Side-chain edits to a nanobody against a Methanobacterium DUF2769 protein

This site on the DUF2769 domain-containing protein of Methanobacterium poses a mixed chemical problem. Its helices and loops interleave hydrophobic side chains with amides, charges and exposed backbone, so a binder must cover nonpolar surface without stranding polar groups. All structures are computed, and each reported effect rests on a model's assessment of the interface rather than on measurement.

Target sequence: MGKVDLNRENINKCLCATCPVQVDSKCSKDKLELLNQKLEKEGDVRDIFKDEELPLVYCAFGVAECGDLSSTELCKCTQCPVWLENNLANNEPIEYFCVEGVPK

Starting nanobody: EVQLVESGGGLVQPGGSLRLSCTASGMISENNVMGWYRQAPGNQRELAATINSQDFPRYADSVKGRFTISRDKNTVYLQMNSLKPEDTAVYYCHLEEYEGRFNYAEYWGQGTQVTVSS

Predicted starting complex, target first:
């Protein structure tokens, strides 16, 4: 089921923005810039963003739509505070959520 | 300021074993990753192994099955078995700590030489 909530706390904790899988993706960088602009607005994240606009917290909602990810680079998911706090070690997949999908 | 102190390197024959250790001194965050990188002459520094604060390990393909990483609080260990000449390198202890995407710190040890030679 949904093990990770999509909220401002997890957006701020998530390491996807600096992850080697995503750091060289123009698609991800563009979405991150827009995310940072829109986060200045108050309100619930689900009211501000569609899932496809988010370049992070893929463990909460699924596979990235960006096609230019570097999926052969070392993933930072197991280093992420969101991963640790939600006990994702015992799930499948356990990392590379932006490529493999949500943990189940 | 965090300091990393490595030990355990040396000269060993092929097929031999070594155990590296590294202790982080000072205050470190609960969300951290410790590990070992290595650099042979003329090469870029590369990952050998990491372990997070919940003891979840990651290994480079070149060392899987031969190296075992473990930790006890702020001390990380690398047990290196079945050593090969291509494992010859300077091994650097590495610590990353962060509270999220805005708070990040990275620390390196001074390195310890591992030489595998007849």
């Amino acid at each position: 089921m949904g093990k990770v909530d999509l909220n401002r706390e997890n957006i701020n904790k998530c390491l996807c923005a600096t992850c080697p899988v995503q750091v060289d993706s123009k698609c991800s960088k563009d979405k991150l810039e827009l995310l940072n602009q829109k986060l200045e607005k108050e309100g619930d994240v689900r009211d501000i963003f569609k899932d496809e606009e988010l370049p992070l917290v893929y463990c909460a909602f699924g596979v990235a739509e960006c096609g230019d990810l570097s999926s052969t680079e070392l993933c930072k998911c197991t280093q992420c505070p969101v991963w640790l706090e939600n006990n994702l070690a015992n799930n499948e997949p356990i990392e590379y959520f932006c490529v493999e999908g949500v943990p189940k | 300021e965090v300091q990393l102190v490595e030990s355990g390197g040396g000269l060993v024959q092929p097929g031999g074993s070594l155990r590296l250790s590294c202790t982080a001194s000072g205050m470190i965050s609960e969300n951290n990753v410790m590990g070992w990188y290595r650099q042979a002459p003329g090469n870029q520094r590369e990952l050998a192994a990491t372990i997070n604060s919940q003891d979840f390990p990651r290994y480079a393909d070149s060392v899987k099955g031969r190296f075992t990483i473990s930790r006890d609080k702020n001390t990380v260990y690398l047990q290196m078995n079945s050593l090969k000449p291509e494992d010859t390198a300077v091994y650097y202890c590495h610590l990353e700590e962060y509270e999220g995407r805005f708070n990040y710190a990275e620390y390196w040890g001074q390195g310890t030489q591992v030489t595998v030679s007849s």

Numbering is sequential along each chain, with no antibody scheme applied. Each design makes one edit to the parent, the best nanobody so far.

Design 1. The edit is Arg101 to Lys in CDR3. The arginine hydrogen-bonds to the target's Asn36 and Ile11 backbone, forms a backbone-to-backbone bond with Asn12, and packs against Asn12 and Leu56. The predicted complex is likely looser than the parent's. The variant finds no reliable pose. Lysine keeps the charge, so the arginine's shape or multiple hydrogen-bond donors may matter.

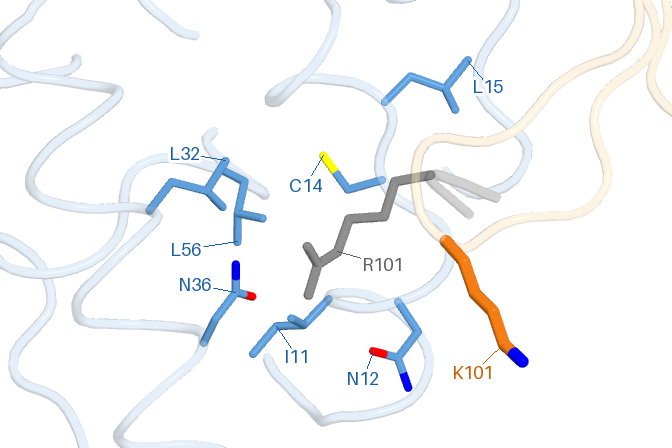
Arg101 to Lys, overlaid on the parent's pose near target Ile11, Asn12, Asn36 and Leu56, with the old side chain gray, the new one orange and target residues blue. Dashes in these pictures mark polar contacts in a single prediction; the text goes by what most predictions agree on, which may be fewer bonds.

Design 2. Phe102, a CDR3 residue that only grazes the target's Asn12, is changed to Arg. The modelled interface is plausibly less stable. Its geometry is uncertain, and so faint an original contact does little to explain the loss.

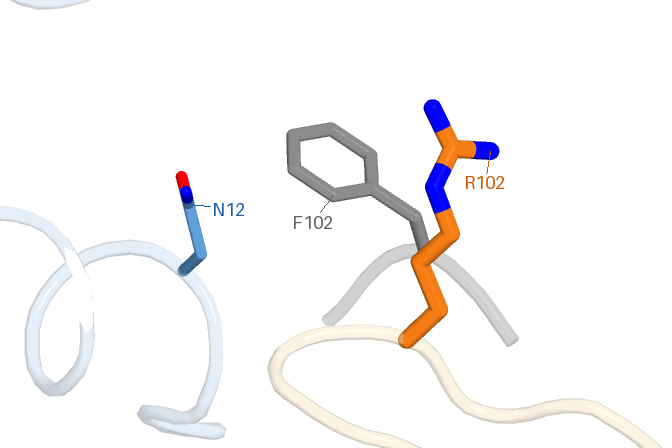
Phe102 to Arg, overlaid on the parent's pose beside target Asn12.

Design 3. The same lightly engaged residue is edited from Phe102 to Pro. The variant shows poorer predicted binding, again without a dependable placement. Proline removes the aromatic ring and restricts the backbone, either of which could unsettle CDR3.

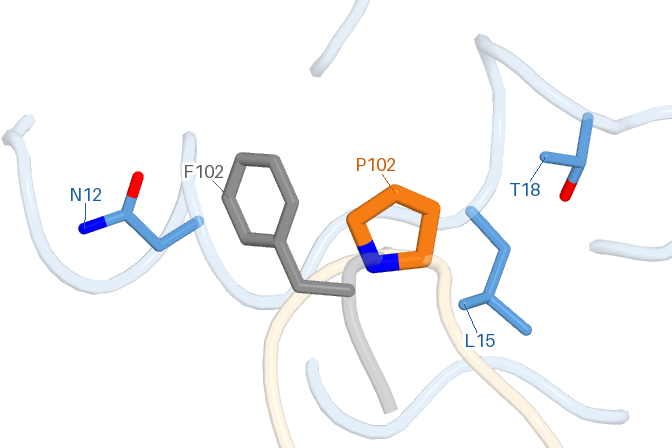
Phe102 to Pro, overlaid on the parent's pose near target Asn12, Leu15 and Thr18.

Design 4. Phe102 to Gly removes the side chain that brushes the target's Asn12. Interaction is expected to be disfavoured, and no clear pose emerges. Since charged, rigid and flexible replacements all lose ground, the phenylalanine may help to shape the loop.

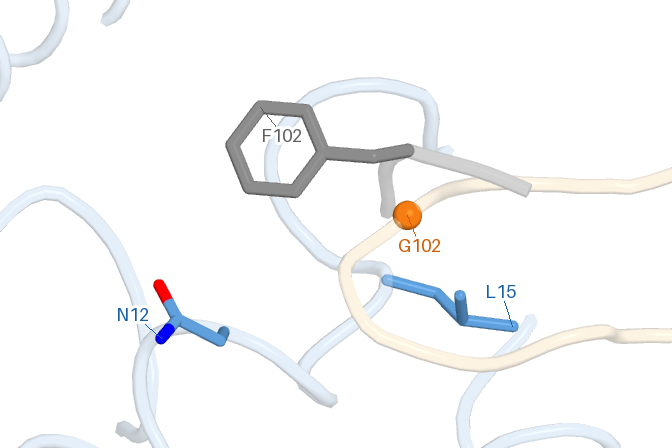
Phe102 to Gly, overlaid on the parent's pose near target Asn12 and Leu15.

Design 5. The edit is Asn52 to Leu in CDR2, where the asparagine hydrogen-bonds to the backbone of the target's Thr78. The computed complex is likely looser, and the binder cannot be placed with confidence. Leucine is similar in size but its side chain cannot hydrogen-bond, which may leave that backbone group unpaired.

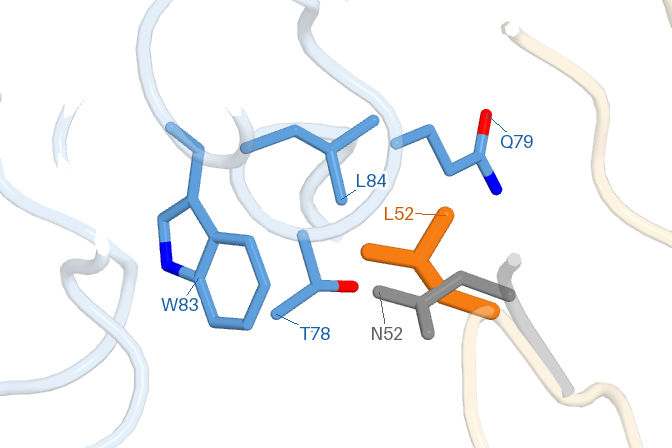
Asn52 to Leu, overlaid on the parent's pose near target Thr78, Gln79, Trp83 and Leu84.

Design 6. Val33 in CDR1, which rests against the target's Gln79, is changed to His. The modelled interface is plausibly about as stable as before. Histidine makes the same contact, suggesting room for a larger, more polar group but no reward for it. The starting nanobody remains the parent.

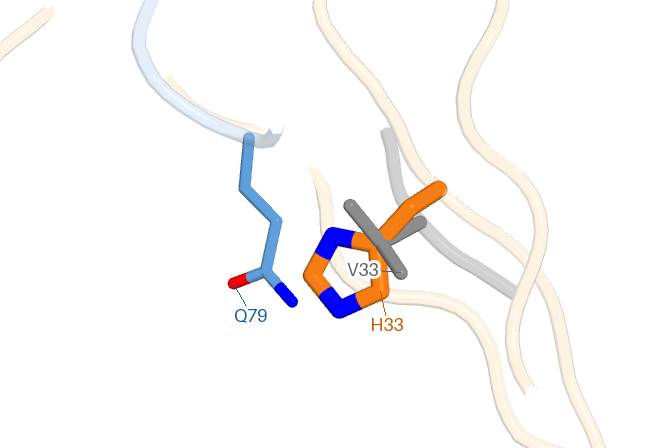
Val33 to His beside target Gln79.

Design 7. Tyr98 to Gly removes a CDR3 ring that packs against the target's Leu15 and Pro81 and hydrogen-bonds to Gln79. The variant shows better predicted binding and becomes the parent. Glycine hardly reaches Pro81, but the binder's Tyr104 now covers Leu15, and both Tyr104 and Glu96 hydrogen-bond to the target's Gln79. The freed space or added flexibility probably lets these residues take over.

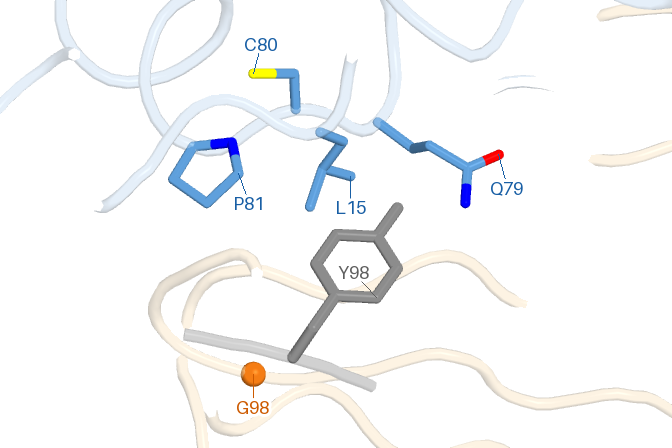
Tyr98 to Gly near target Leu15, Gln79, Cys80 and Pro81.

Design 8. The edit is Arg101 to Leu. In the Gly98 parent, the arginine bonds to the backbone of the target's Ile11 and Asn12 and packs against Cys14. Interaction is expected to be strongly disfavoured. No trustworthy pose results, perhaps because a shorter, nonpolar side chain is a poor partner for exposed backbone.

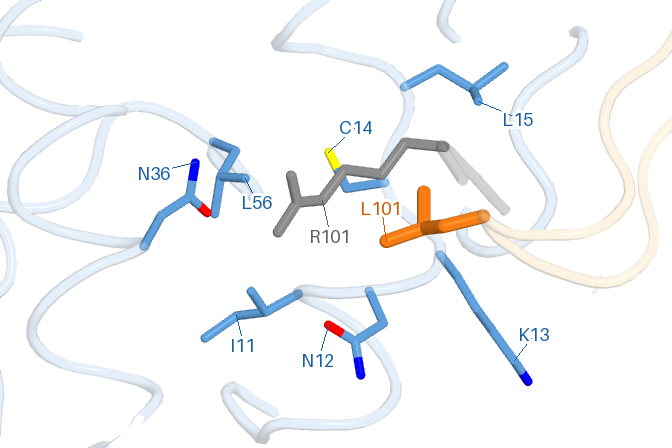
Arg101 to Leu, overlaid on the parent's pose near target Ile11, Asn12 and Cys14.

Design 9. Arg101 to Thr puts a small hydroxyl-bearing residue at the same contact with target residues Ile11, Asn12 and Cys14. The predicted complex is likely looser. Threonine bonds to the backbone of all three and packs against the target's Leu56. Elsewhere the binder gains contacts with the target's Gln79 and Leu74, but Asn31 and Gln54 lose contacts with target Leu84, and Phe56 leaves target Ile94. A short side chain may reach its partners only by shifting the whole binder.

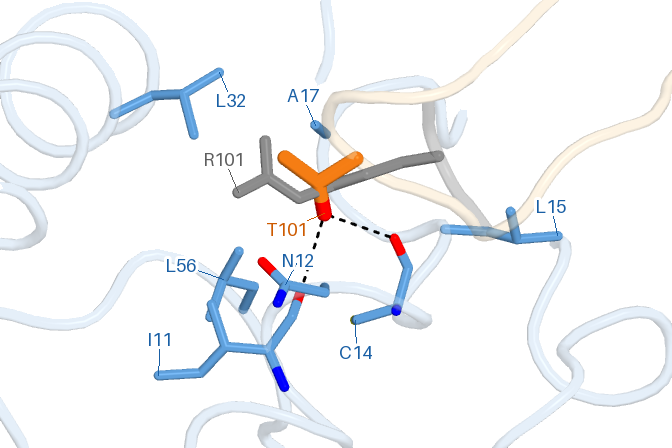
Arg101 to Thr near target Ile11, Asn12, Cys14 and Leu56.

Design 10. Arg101 to Ser places a still smaller residue against the target's Ile11 to Cys14 stretch. The modelled interface is plausibly less stable. Serine bonds instead to the backbone of the target's Cys14 and Leu15 and touches Ala17. The binder's Phe102 loses its packing on target Asn12, and Tyr104 its bond to target Gln79. Hydrogen bonding alone seems insufficient to hold CDR3 as arginine does.

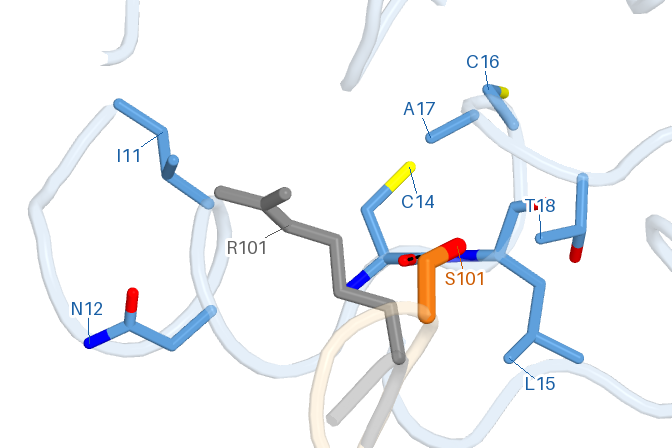
Arg101 to Ser near target Ile11, Asn12, Cys14, Leu15 and Ala17.

Design 11. Asn31 in CDR1, which packs against the target's Leu84, is changed to Phe. The variant shows much better predicted binding and becomes the parent, retaining Gly98. The ring makes no persistent contact with the target. Instead, the binder's Asn32 bonds to the backbone of target Gln79 and packs against Gln79 and Leu84. The benefit appears indirect, perhaps through a rearranged CDR1.

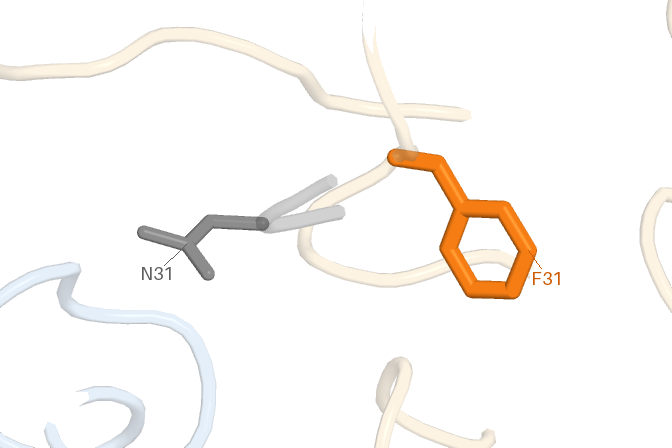
Asn31 to Phe, with the old binder overlaid on the new pose and no target residue near enough to draw.

Design 12. The edit is Tyr104 to Asp, replacing the CDR3 ring that covers the target's Leu15 and bonds to Gln79. Interaction is expected to be strongly disfavoured. Aspartate gives up both contacts for a salt bridge with the target's Lys76, and the binder's Arg101 adds packing on target Asn12. In CDR1, Asn32 loses its contacts while Phe31 settles on the target's Pro81 and Leu84. The charge pair apparently cannot repay these losses.

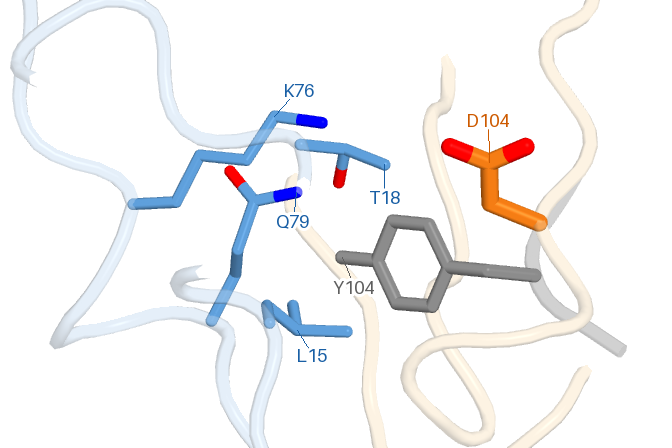
Tyr104 to Asp near target Leu15, Thr18, Lys76 and Gln79.

Design 13. Glu99 in CDR3, only marginally in contact with the target's Lys13 and Pro81, is changed to Leu. The computed complex is likely much looser. Leucine is equally peripheral, so local contacts do not explain the result. The binder's Asn32 again disengages, and Phe31 lies against the target's Pro81, Leu84 and Glu85.

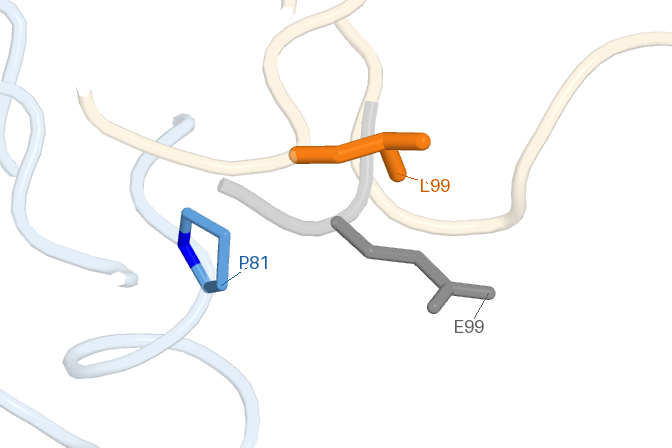
Glu99 to Leu beside target Pro81.

Design 14. The edit is Gln54 to Phe in CDR2, where glutamine both packs against the target's Leu84 and bonds to its backbone. The modelled interface is plausibly far less stable. Phenylalanine keeps the packing but loses the bond, and the binder's Phe31 again engages in place of Asn32. The amide probably matters, although its loss cannot be separated from the CDR1 shift.

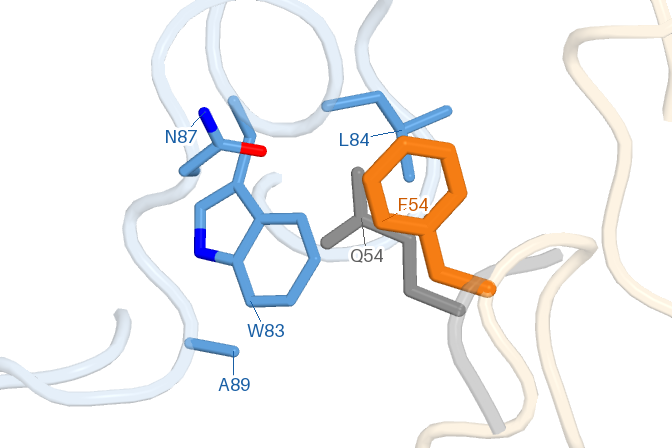
Gln54 to Phe near target Trp83, Leu84, Asn87 and Ala89.

Design 15. Tyr104 to Phe removes only the hydroxyl from the residue contacting the target's Leu15 and Gln79. The variant shows poorer predicted binding. The ring packs against the target's Leu15 and Pro81, but the Gln79 bond is gone and the same CDR1 shift occurs. The loss is milder than with aspartate, suggesting that both ring and hydroxyl contribute.

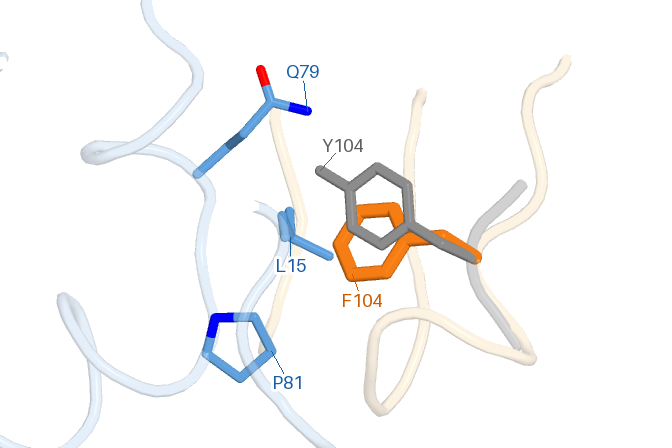
Tyr104 to Phe near target Leu15, Gln79 and Pro81.

Design 16. Arg101 to Leu is now made with Phe31 present, the arginine still engaging the target's Ile11, Asn12 and Cys14. Interaction is expected to be strongly disfavoured. Leucine touches only the target's Ala17, both backbone bonds disappear, and the binder's Phe31 again takes over from Asn32. The recurrence of this shift after unrelated edits suggests that the Asn32 arrangement is easily disturbed.

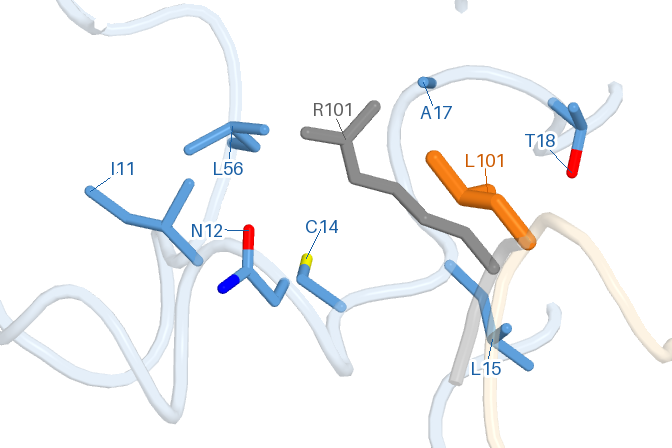
Arg101 to Leu near target Ile11, Asn12, Cys14 and Ala17.

The best design overall is design 11, carrying Tyr98 to Gly and Asn31 to Phe. Its predicted binding is far better than that of the starting nanobody, and its modelled interface is moderately confident.

Final nanobody: EVQLVESGGGLVQPGGSLRLSCTASGMISEFNVMGWYRQAPGNQRELAATINSQDFPRYADSVKGRFTISRDKNTVYLQMNSLKPEDTAVYYCHLEEGEGRFNYAEYWGQGTQVTVSS

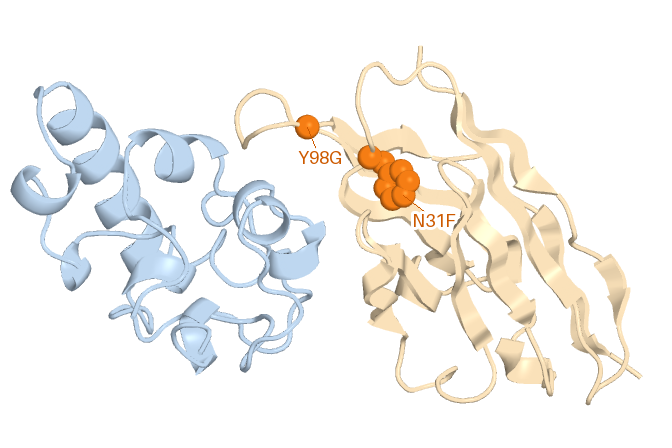
The final complex, with the target pale blue, the binder pale orange and side chains that differ from the start as orange spheres.

The predictions favour a binder that pairs polar groups with the target's exposed backbone: Arg101 at target Ile11 and Asn12, Asn52 at Thr78, Gln54 at Leu84, and Asn32 at Gln79. The target's Gln79 is also served by the binder's Glu96 and Tyr104, whose ring covers target Leu15. The binder's Leu47 on target Leu74, Phe56 on Thr78 and Ile94, and Arg58 with Cys75 and Glu95 complete the interface, although none of these is edited.

Glycine at binder position 98 and phenylalanine at 31 are favoured, apparently for the contacts they allow other residues to make, while position 33 accepts valine or histidine. The predictions argue against shortening Arg101, exchanging the amides at 52 and 54 for hydrophobic groups, or removing either the ring or the hydroxyl of Tyr104. They also favour keeping Glu99 and Phe102, whose replacement is costly despite their limited contact with the target.